# Fitting a helical minibinder to V-type ATP synthase subunit F

The binding site on V-type ATP synthase subunit F, from unclassified Candidatus Latescibacteria, poses a problem of mixed chemistry. Its strands and helices present leucine, valine and methionine side chains, while its edges carry both positive and negative charges. A binder has to cover the nonpolar surface while accommodating the polar groups around it.

Target sequence: MKLWTVGDDFFVGTFRLMGAGGTVVEDPEEARREVERLLEEGDVGVVLVSQTIADSLGDAFSSYIERRDLPLVLAVPDGKAPAKGVEDVMRVLRASLGVTF

Starting minibinder, 82 residues: SNEKEYLKRKLRIVKIVVKNIDDRSELRALIFVIFFLLEEGEADPKYQEKLERYKEQFENGEISVEEIKEKLIEFIEEVLNS

Predicted structure:
């Protein structure tokens, strides 16, 4: 079982340093199709989607975060969209990566 | 509350994921996911402090992959029962 990320080059690259695979995509509709593919893959436990993409999808994304089964789908701040707690999330992310980055 | 129940629902799923991941780097990423959920769900800061100590022990090599998995499952159960 694995974690997977969906976002731009920087978002996916950041999580690859943490050990999560990802798909680089910036177009929201392409991202939605990728999330649907990941829901069907069977070995994905968590899908992390950039907040910019999640915001662009609006209500279509809400159904993913309300899921009750595997995989868990989350919107994660990417530094482009205003989100409560962005600084806190980035602090945790930097601590998890240590001095490597 | 709705936020507490929402947090607990997500943590039940994450517990299943913890049981099925053995890769050291993916367990690091999963610890980040748990931090993120605690913050989003406005959990008591004591839980974030406890998780930080487990993360440090794991990163320093003080506990093994099997040990961190056991501690994360126990931790999640503690939050679920709060």
């Amino acid at each position: 079982m694995k974690l997977w990320t969906v976002g731009d080059d920087f978002f996916v690259g950041t999580f690859r340093l943490m050990g999560a695979g990802g798909t680089v995509v910036e177009d929201p509709e392409e991202a939605r199709r990728e999330v649907e593919r990941l829901l069907e893959e069977g070995d994905v436990g968590v899908v992390l989607v950039s907040q910019t993409i999640a915001d662009s999808l609006g209500d279509a994304f809400s159904s993913y975060i309300e899921r009750r089964d595997l995989p868990l789908v989350l919107a994660v701040p990417d530094g482009k969209a205003p989100a409560k707690g962005v600084e806190d999330v980035m602090r945790v992310l930097r601590a998890s990566l240590g001095v490597t980055f | 509350s709705n936020e507490k129940e929402y947090l607990k629902r997500k943590l039940r799923i994450v517990k299943i994921v913890v049981k099925n991941i053995d890769d050291r780097s993916e367990l690091r990423a999963l610890i980040f996911v748990i931090f993120f959920l605690l913050e989003e769900g406005e959990a008591d800061p004591k839980y974030q402090e406890k998780l930080e100590r487990y993360k440090e022990q794991f990163e320093n090599g003080e506990i093994s992959v099997e040990e961190i998995k056991e501690k994360l499952i126990e931790f999640i159960e503690e939050v679920l029962n709060s």

All structures and outcomes here come from computational prediction, and real binding may differ. Each mutant is built from, and compared with, the best design so far, called the reference.

## 1. I16Y and F36Y

Together, I16Y and F36Y are predicted to destabilize the complex. On binder helix 1, Y16 rests against target M1 and L70, where isoleucine only grazes L70. On helix 2, Y36 gains a hydrogen bond to the backbone of target A75 but gives up packing with P77, and binder A29 loses target M18. The new contacts apparently do not repay these losses.

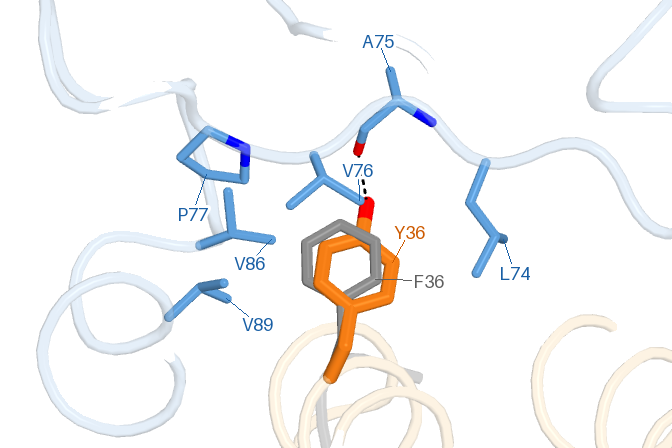
F36Y beside target L74, A75, P77 and V89, with the old side chain gray, the new one orange and target residues blue. Here and below, any dashes link polar atoms that lie close in one sampled model; only those that persist from model to model count as bonds in the text.

## 2. N20W and K55Y

The mutant carrying N20W and K55Y scores far below the reference. Binder N20 originally lies against target M1, and K55, on helix 3, brushes target A95 and S96. The mutant cannot be placed reliably on the target. Bulky rings may fit poorly here, but neither change is tested alone.

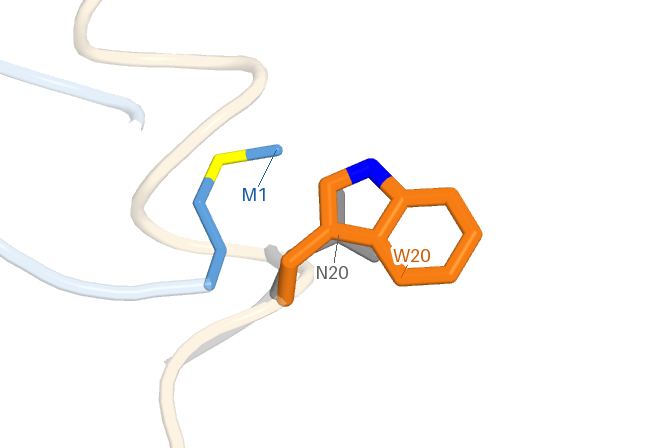
N20W near target M1, with the mutant laid onto the reference pose.

## 3. S25R and P45E

With S25R and P45E, the binder is predicted to bind much more weakly. Binder position 25 only skims target M18 and G19 before and after, and position 45 makes no lasting contact. The effect may be indirect, since binder E26 loses both its packing against target K2 and its hydrogen bond to the L3 backbone.

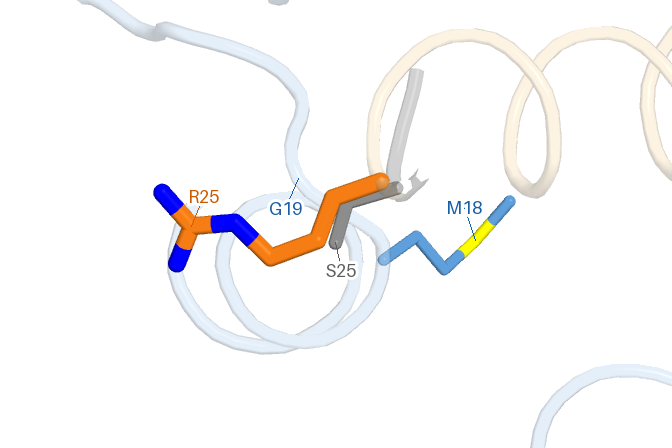
S25R beside target M18 and G19.

## 4. A29G

The single change A29G is predicted to stabilize the complex greatly, and this mutant becomes the reference. In binder helix 2, A29 presses against target M18, whereas glycine only grazes M18 and L3. Binder F36 meanwhile gains contact with target V76. Glycine usually costs helix stability, but removing the methyl group plausibly lets this helix settle more snugly against the target.

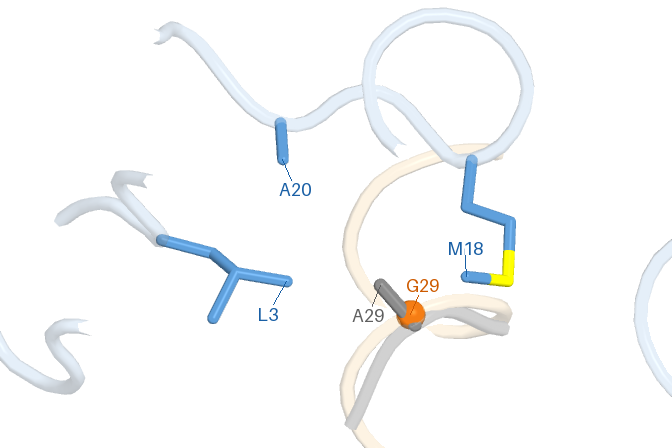
A29G among target L3, M18 and A20.

## 5. V14T and I16E

Combining V14T with I16E leaves the design about level with the reference, which is retained. On binder helix 1, positions 14 and 16 stay in marginal contact with target L72 and L70, respectively. With so little packing at stake, more polar side chains seem to cost little.

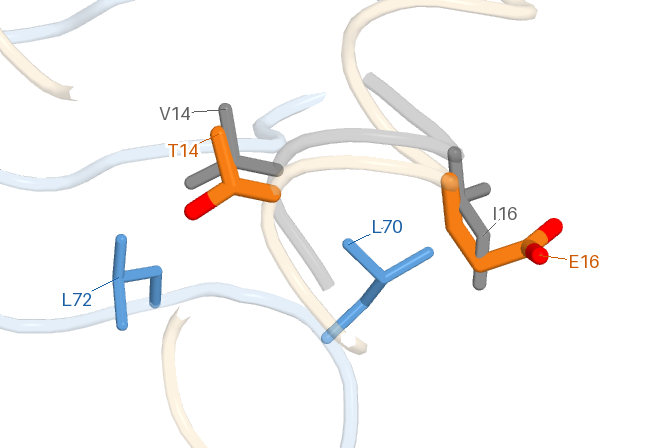
V14T and I16E near target L70 and L72.

## 6. F32L and K55R

F32L and K55R are predicted to destabilize the complex severely. Binder F32 sits among target F15, M18, V76, V92 and L93, while binder K55 meets target S96. No dependable arrangement emerges for the mutant. Leucine probably cannot fill the nonpolar pocket as the ring does, although K55R may contribute.

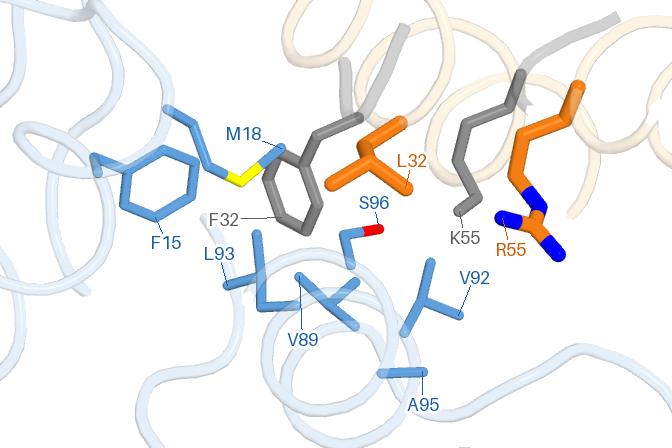
F32L and K55R with target F15, M18, V92, L93 and S96.

## 7. E26A and F35Y

The pair E26A and F35Y scores below the reference. Binder E26 lies against target K2 and G19 and hydrogen-bonds to the L3 backbone, whereas alanine makes only glancing contacts. Binder position 35 meets target V92 with either ring. The visible loss is at position 26, but the added hydroxyl at 35 could also carry a cost.

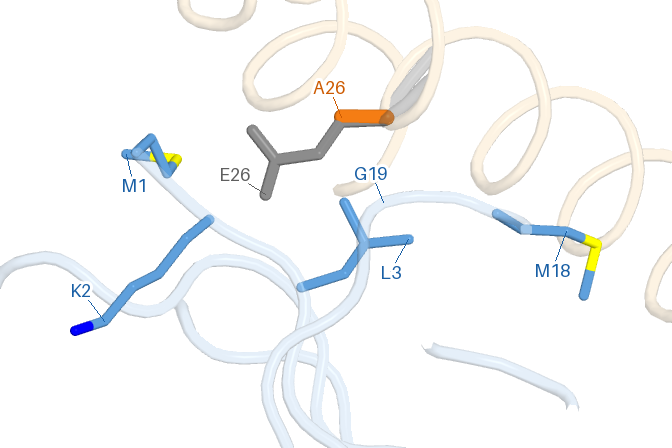
E26A near target K2, L3, M18 and G19.

## 8. I21L

The I21L mutant is predicted to bind more weakly. From a binder loop, I21 packs against target M1 and K2, while leucine hardly reaches M1. Because the two side chains are isomers, the difference likely lies in shape: isoleucine branches closer to the backbone, which seems to suit this spot.

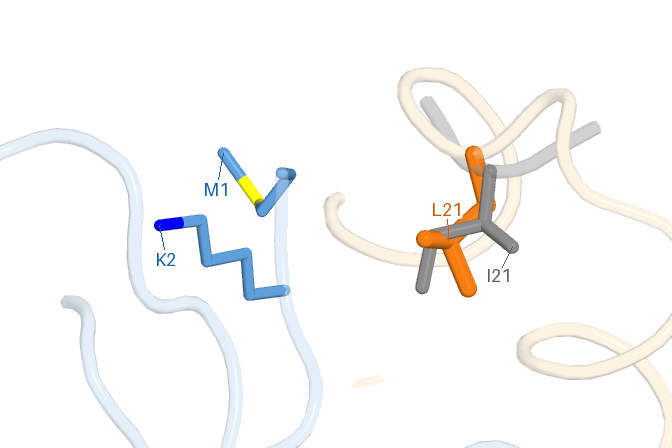
I21L beside target M1 and K2.

## 9. K10Q and E42L

Introducing K10Q and E42L gives a mutant that scores far below the reference. Binder K10 lies along target L72 and L74, but Q10 only brushes target L3 as the binder shifts position. Binder R9 and F32 also lose their packing with target R68 and L93, respectively. Position 42 has no stable contact in either form, so losing lysine's long hydrocarbon stem or its charge is the likelier cause.

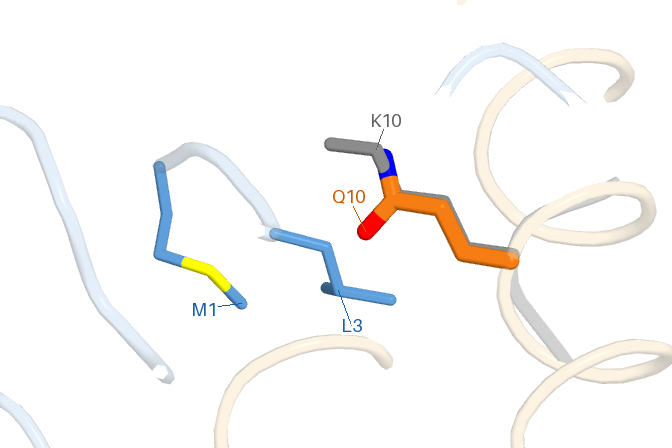
K10Q near target M1 and L3, with the old binder laid onto the new pose.

## 10. I16R and E26A

With I16R and E26A, the binder is predicted to bind more tightly, and both changes enter the reference. Binder R16 forms a salt bridge with target D69 and packs against L70, which isoleucine scarcely reaches. Binder A26 again lacks the hydrogen bond to target L3. Since E26A also appears in the lower-scoring mutant 7, arginine is the more plausible source of the gain.

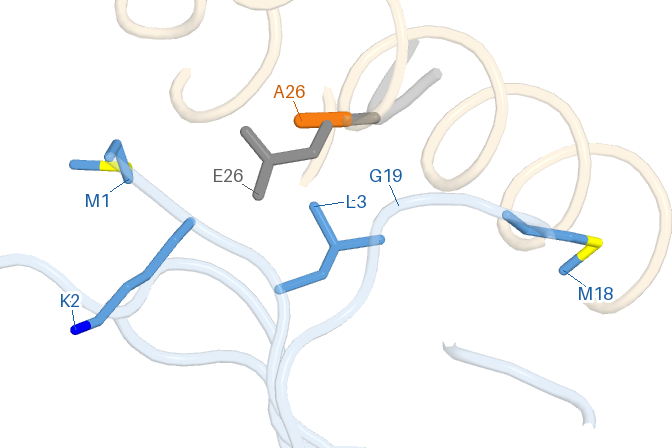
E26A with target M1, K2, L3 and G19.

## 11. I31G and V33P

I31G and V33P, both in binder helix 2, are predicted to destabilize the complex. Position 31 remains marginal, and P33 gains packing with target V46. Other contacts rearrange: binder F32 trades target L93 for L48, binder F35 gains target A95, and binder K55 lets go of target A95 and S96. Glycine and proline both disfavor helices, so distortion is a reasonable explanation.

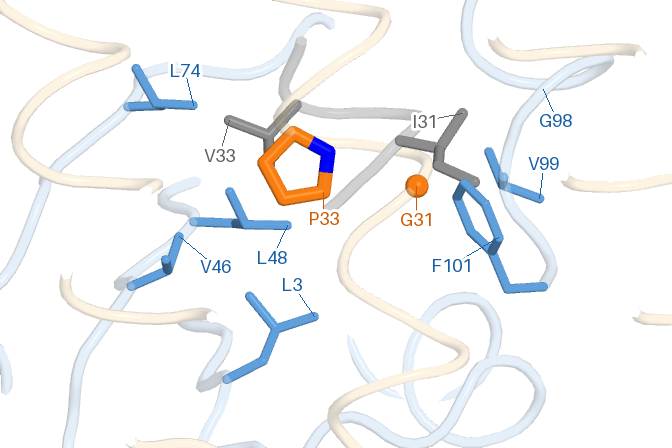
V33P and I31G with target V46, L48, V99 and F101.

## 12. N20R and E39I

The mutant with N20R and E39I scores above the reference and replaces it. Binder R20 keeps the packing with target M1 and adds a hydrogen bond between their backbones. At binder position 39, a salt bridge to target R91 gives way to packing against D88 and V89, and removing a negative charge near D88 may help.

Elsewhere, binder E3 pairs with target K84, I21 reaches target L3, and R28 hydrogen-bonds to the backbone of target S96, while binder L30, F32 and K55 lose some contact. Either change could drive the gain.

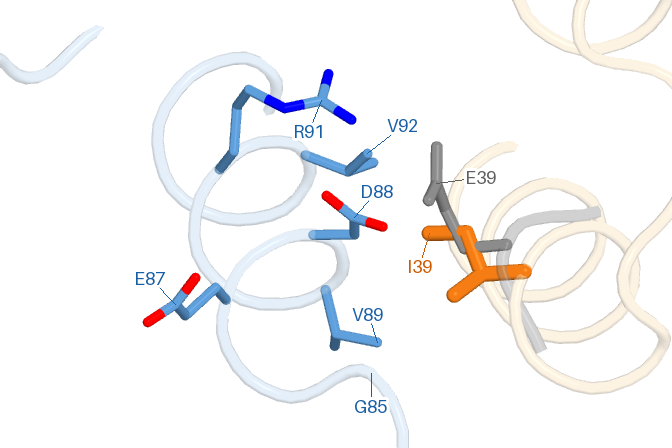
E39I among target D88, V89, R91 and V92.

## 13. R16Y and V17A

Making R16Y and V17A together is predicted to destabilize the complex greatly. The binder's placement becomes uncertain, so only the old contacts offer clues. Tyrosine cannot reproduce the salt bridge to target D69, and alanine is probably too short to replace valine against target M1, G45 and V46.

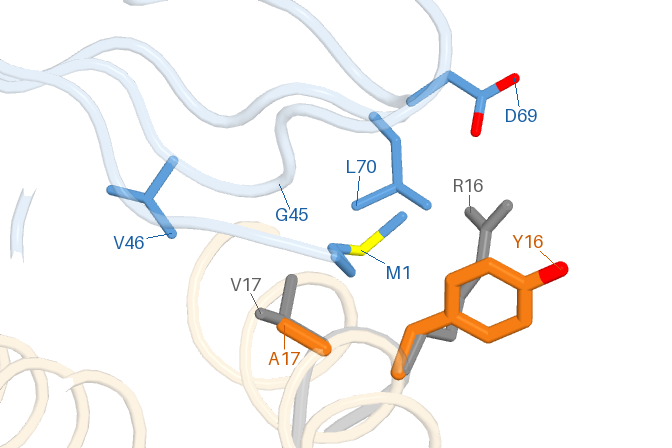
R16Y and V17A near target M1, V46, D69 and L70, with the mutant laid onto the reference pose.

## 14. K10A and A26V

The K10A and A26V mutant scores far below the reference. It has no well-defined position on the target. Alanine removes most of the side chain that covers target L72 and L74, echoing mutant 9. Valine adds a branched, less helix-friendly residue where binder A26 skims target L3, M18 and G19. Both changes may matter.

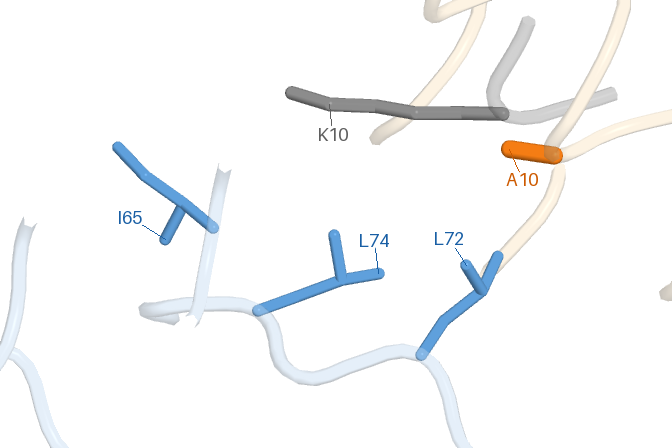
K10A beside target I65, L72 and L74.

## 15. K10R and F35N

K10R with F35N makes no appreciable difference to predicted binding, and the reference stands. Binder R10 preserves the packing with target L72 and L74 and hydrogen-bonds to the I65 backbone, while binder N35 still meets target V92. New contacts from binder Y6 and R9 to target E66 may offset lost ones to target K84 and M18.

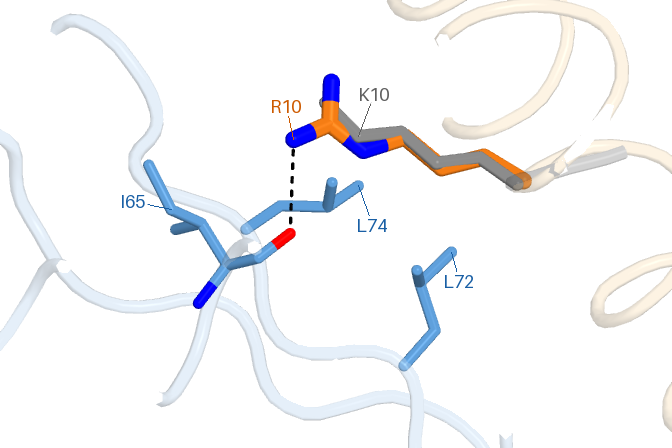
K10R beside target I65, L72 and L74.

## 16. A26V and I39D

A binder carrying A26V and I39D is predicted to bind much more weakly. Binder D39 loses isoleucine's contacts with target D88 and V89, possibly through repulsion from D88. Binder V26 now meets target P77, a different part of the site, and contacts with target M1 and K84 are lost, suggesting that the binder has moved. A26V also occurs in mutant 14, so aspartate need not be solely responsible.

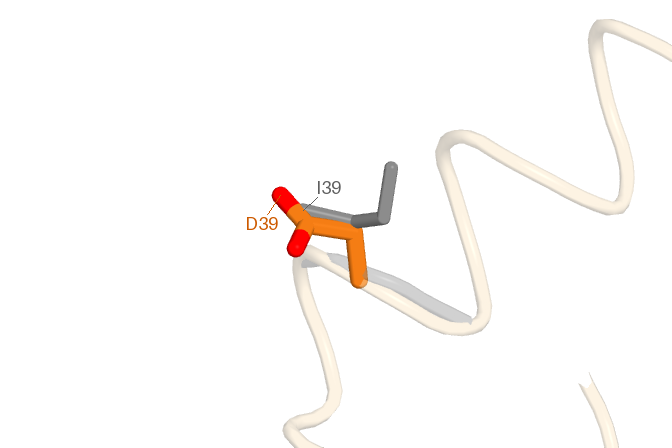
I39D, with the old binder laid onto the new pose and no target residue close enough to draw.

## 17. R9Q and R16F

The combination of R9Q and R16F scores far below the reference. Q9 removes a positive charge near target R68, but also most of the packing against it. F16 keeps contact with target L70 without the salt bridge to D69. Binder E3 loses its salt bridge to target K84, and R20 its backbone bond to target M1. These losses appear to outweigh any relief of repulsion.

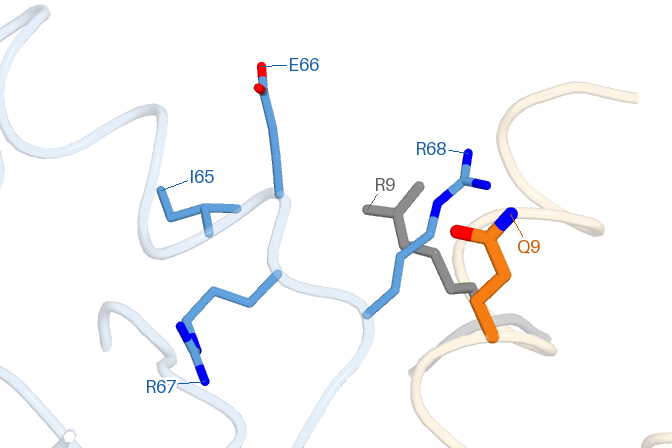
R9Q near target I65, E66, R67 and R68.

## 18. V33A and Q48E

V33A and Q48E are predicted to destabilize the complex severely. Binder V33 rests on target L48, whereas binder Q48, on helix 3, has no persistent partner on the target. The mutant yields no trustworthy bound arrangement. A gap in the nonpolar packing at position 33 is the simplest inference, though the added charge could contribute.

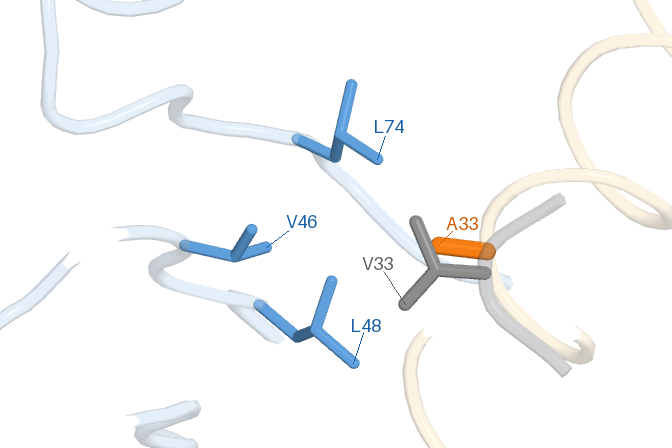
V33A among target V46, L48 and L74.

## What this target wants from a binder

The best design is mutant 12, which carries I16R, N20R, E26A, A29G and E39I. It scores far above the starting design, and its interface is predicted with confidence.

Final sequence: SNEKEYLKRKLRIVKRVVKRIDDRSALRGLIFVIFFLLIEGEADPKYQEKLERYKEQFENGEISVEEIKEKLIEFIEEVLNS

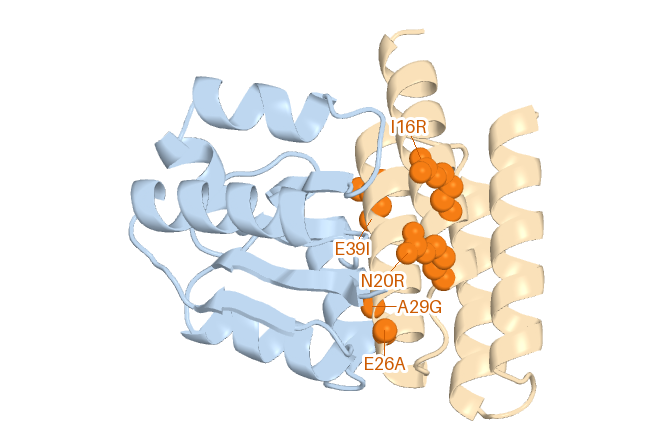
The final complex, with the target pale blue, the binder pale orange and side chains that differ from the start as orange spheres.

The predictions favor a nonpolar face on binder helix 2. F32 fills the pocket around target F15, M18 and L93, while V33, F36 and L37 cover the target's strands. Glycine is preferred to alanine at binder position 29, and isoleucine to leucine at loop position 21. Only these two preferences rest on single changes; the others are inferred from pairs and contacts.

Around this core, the predictions favor long side chains that combine packing with charge: lysine or arginine at binder position 10 over target L72 and L74, and arginine at 16 beside target D69. Binder I13 and V17 supply nonpolar packing along the same helix. Arginine at 20, against target M1, and isoleucine at 39, against target D88 and V89, are favored together.

The predictions argue against shortening binder positions 10, 17, 32 or 33, placing aromatic rings at 16 or 20, and using valine at 26, proline at 33 or aspartate at 39. A new contact appears worthwhile only when the rest of the binder stays seated on the target's nonpolar surface.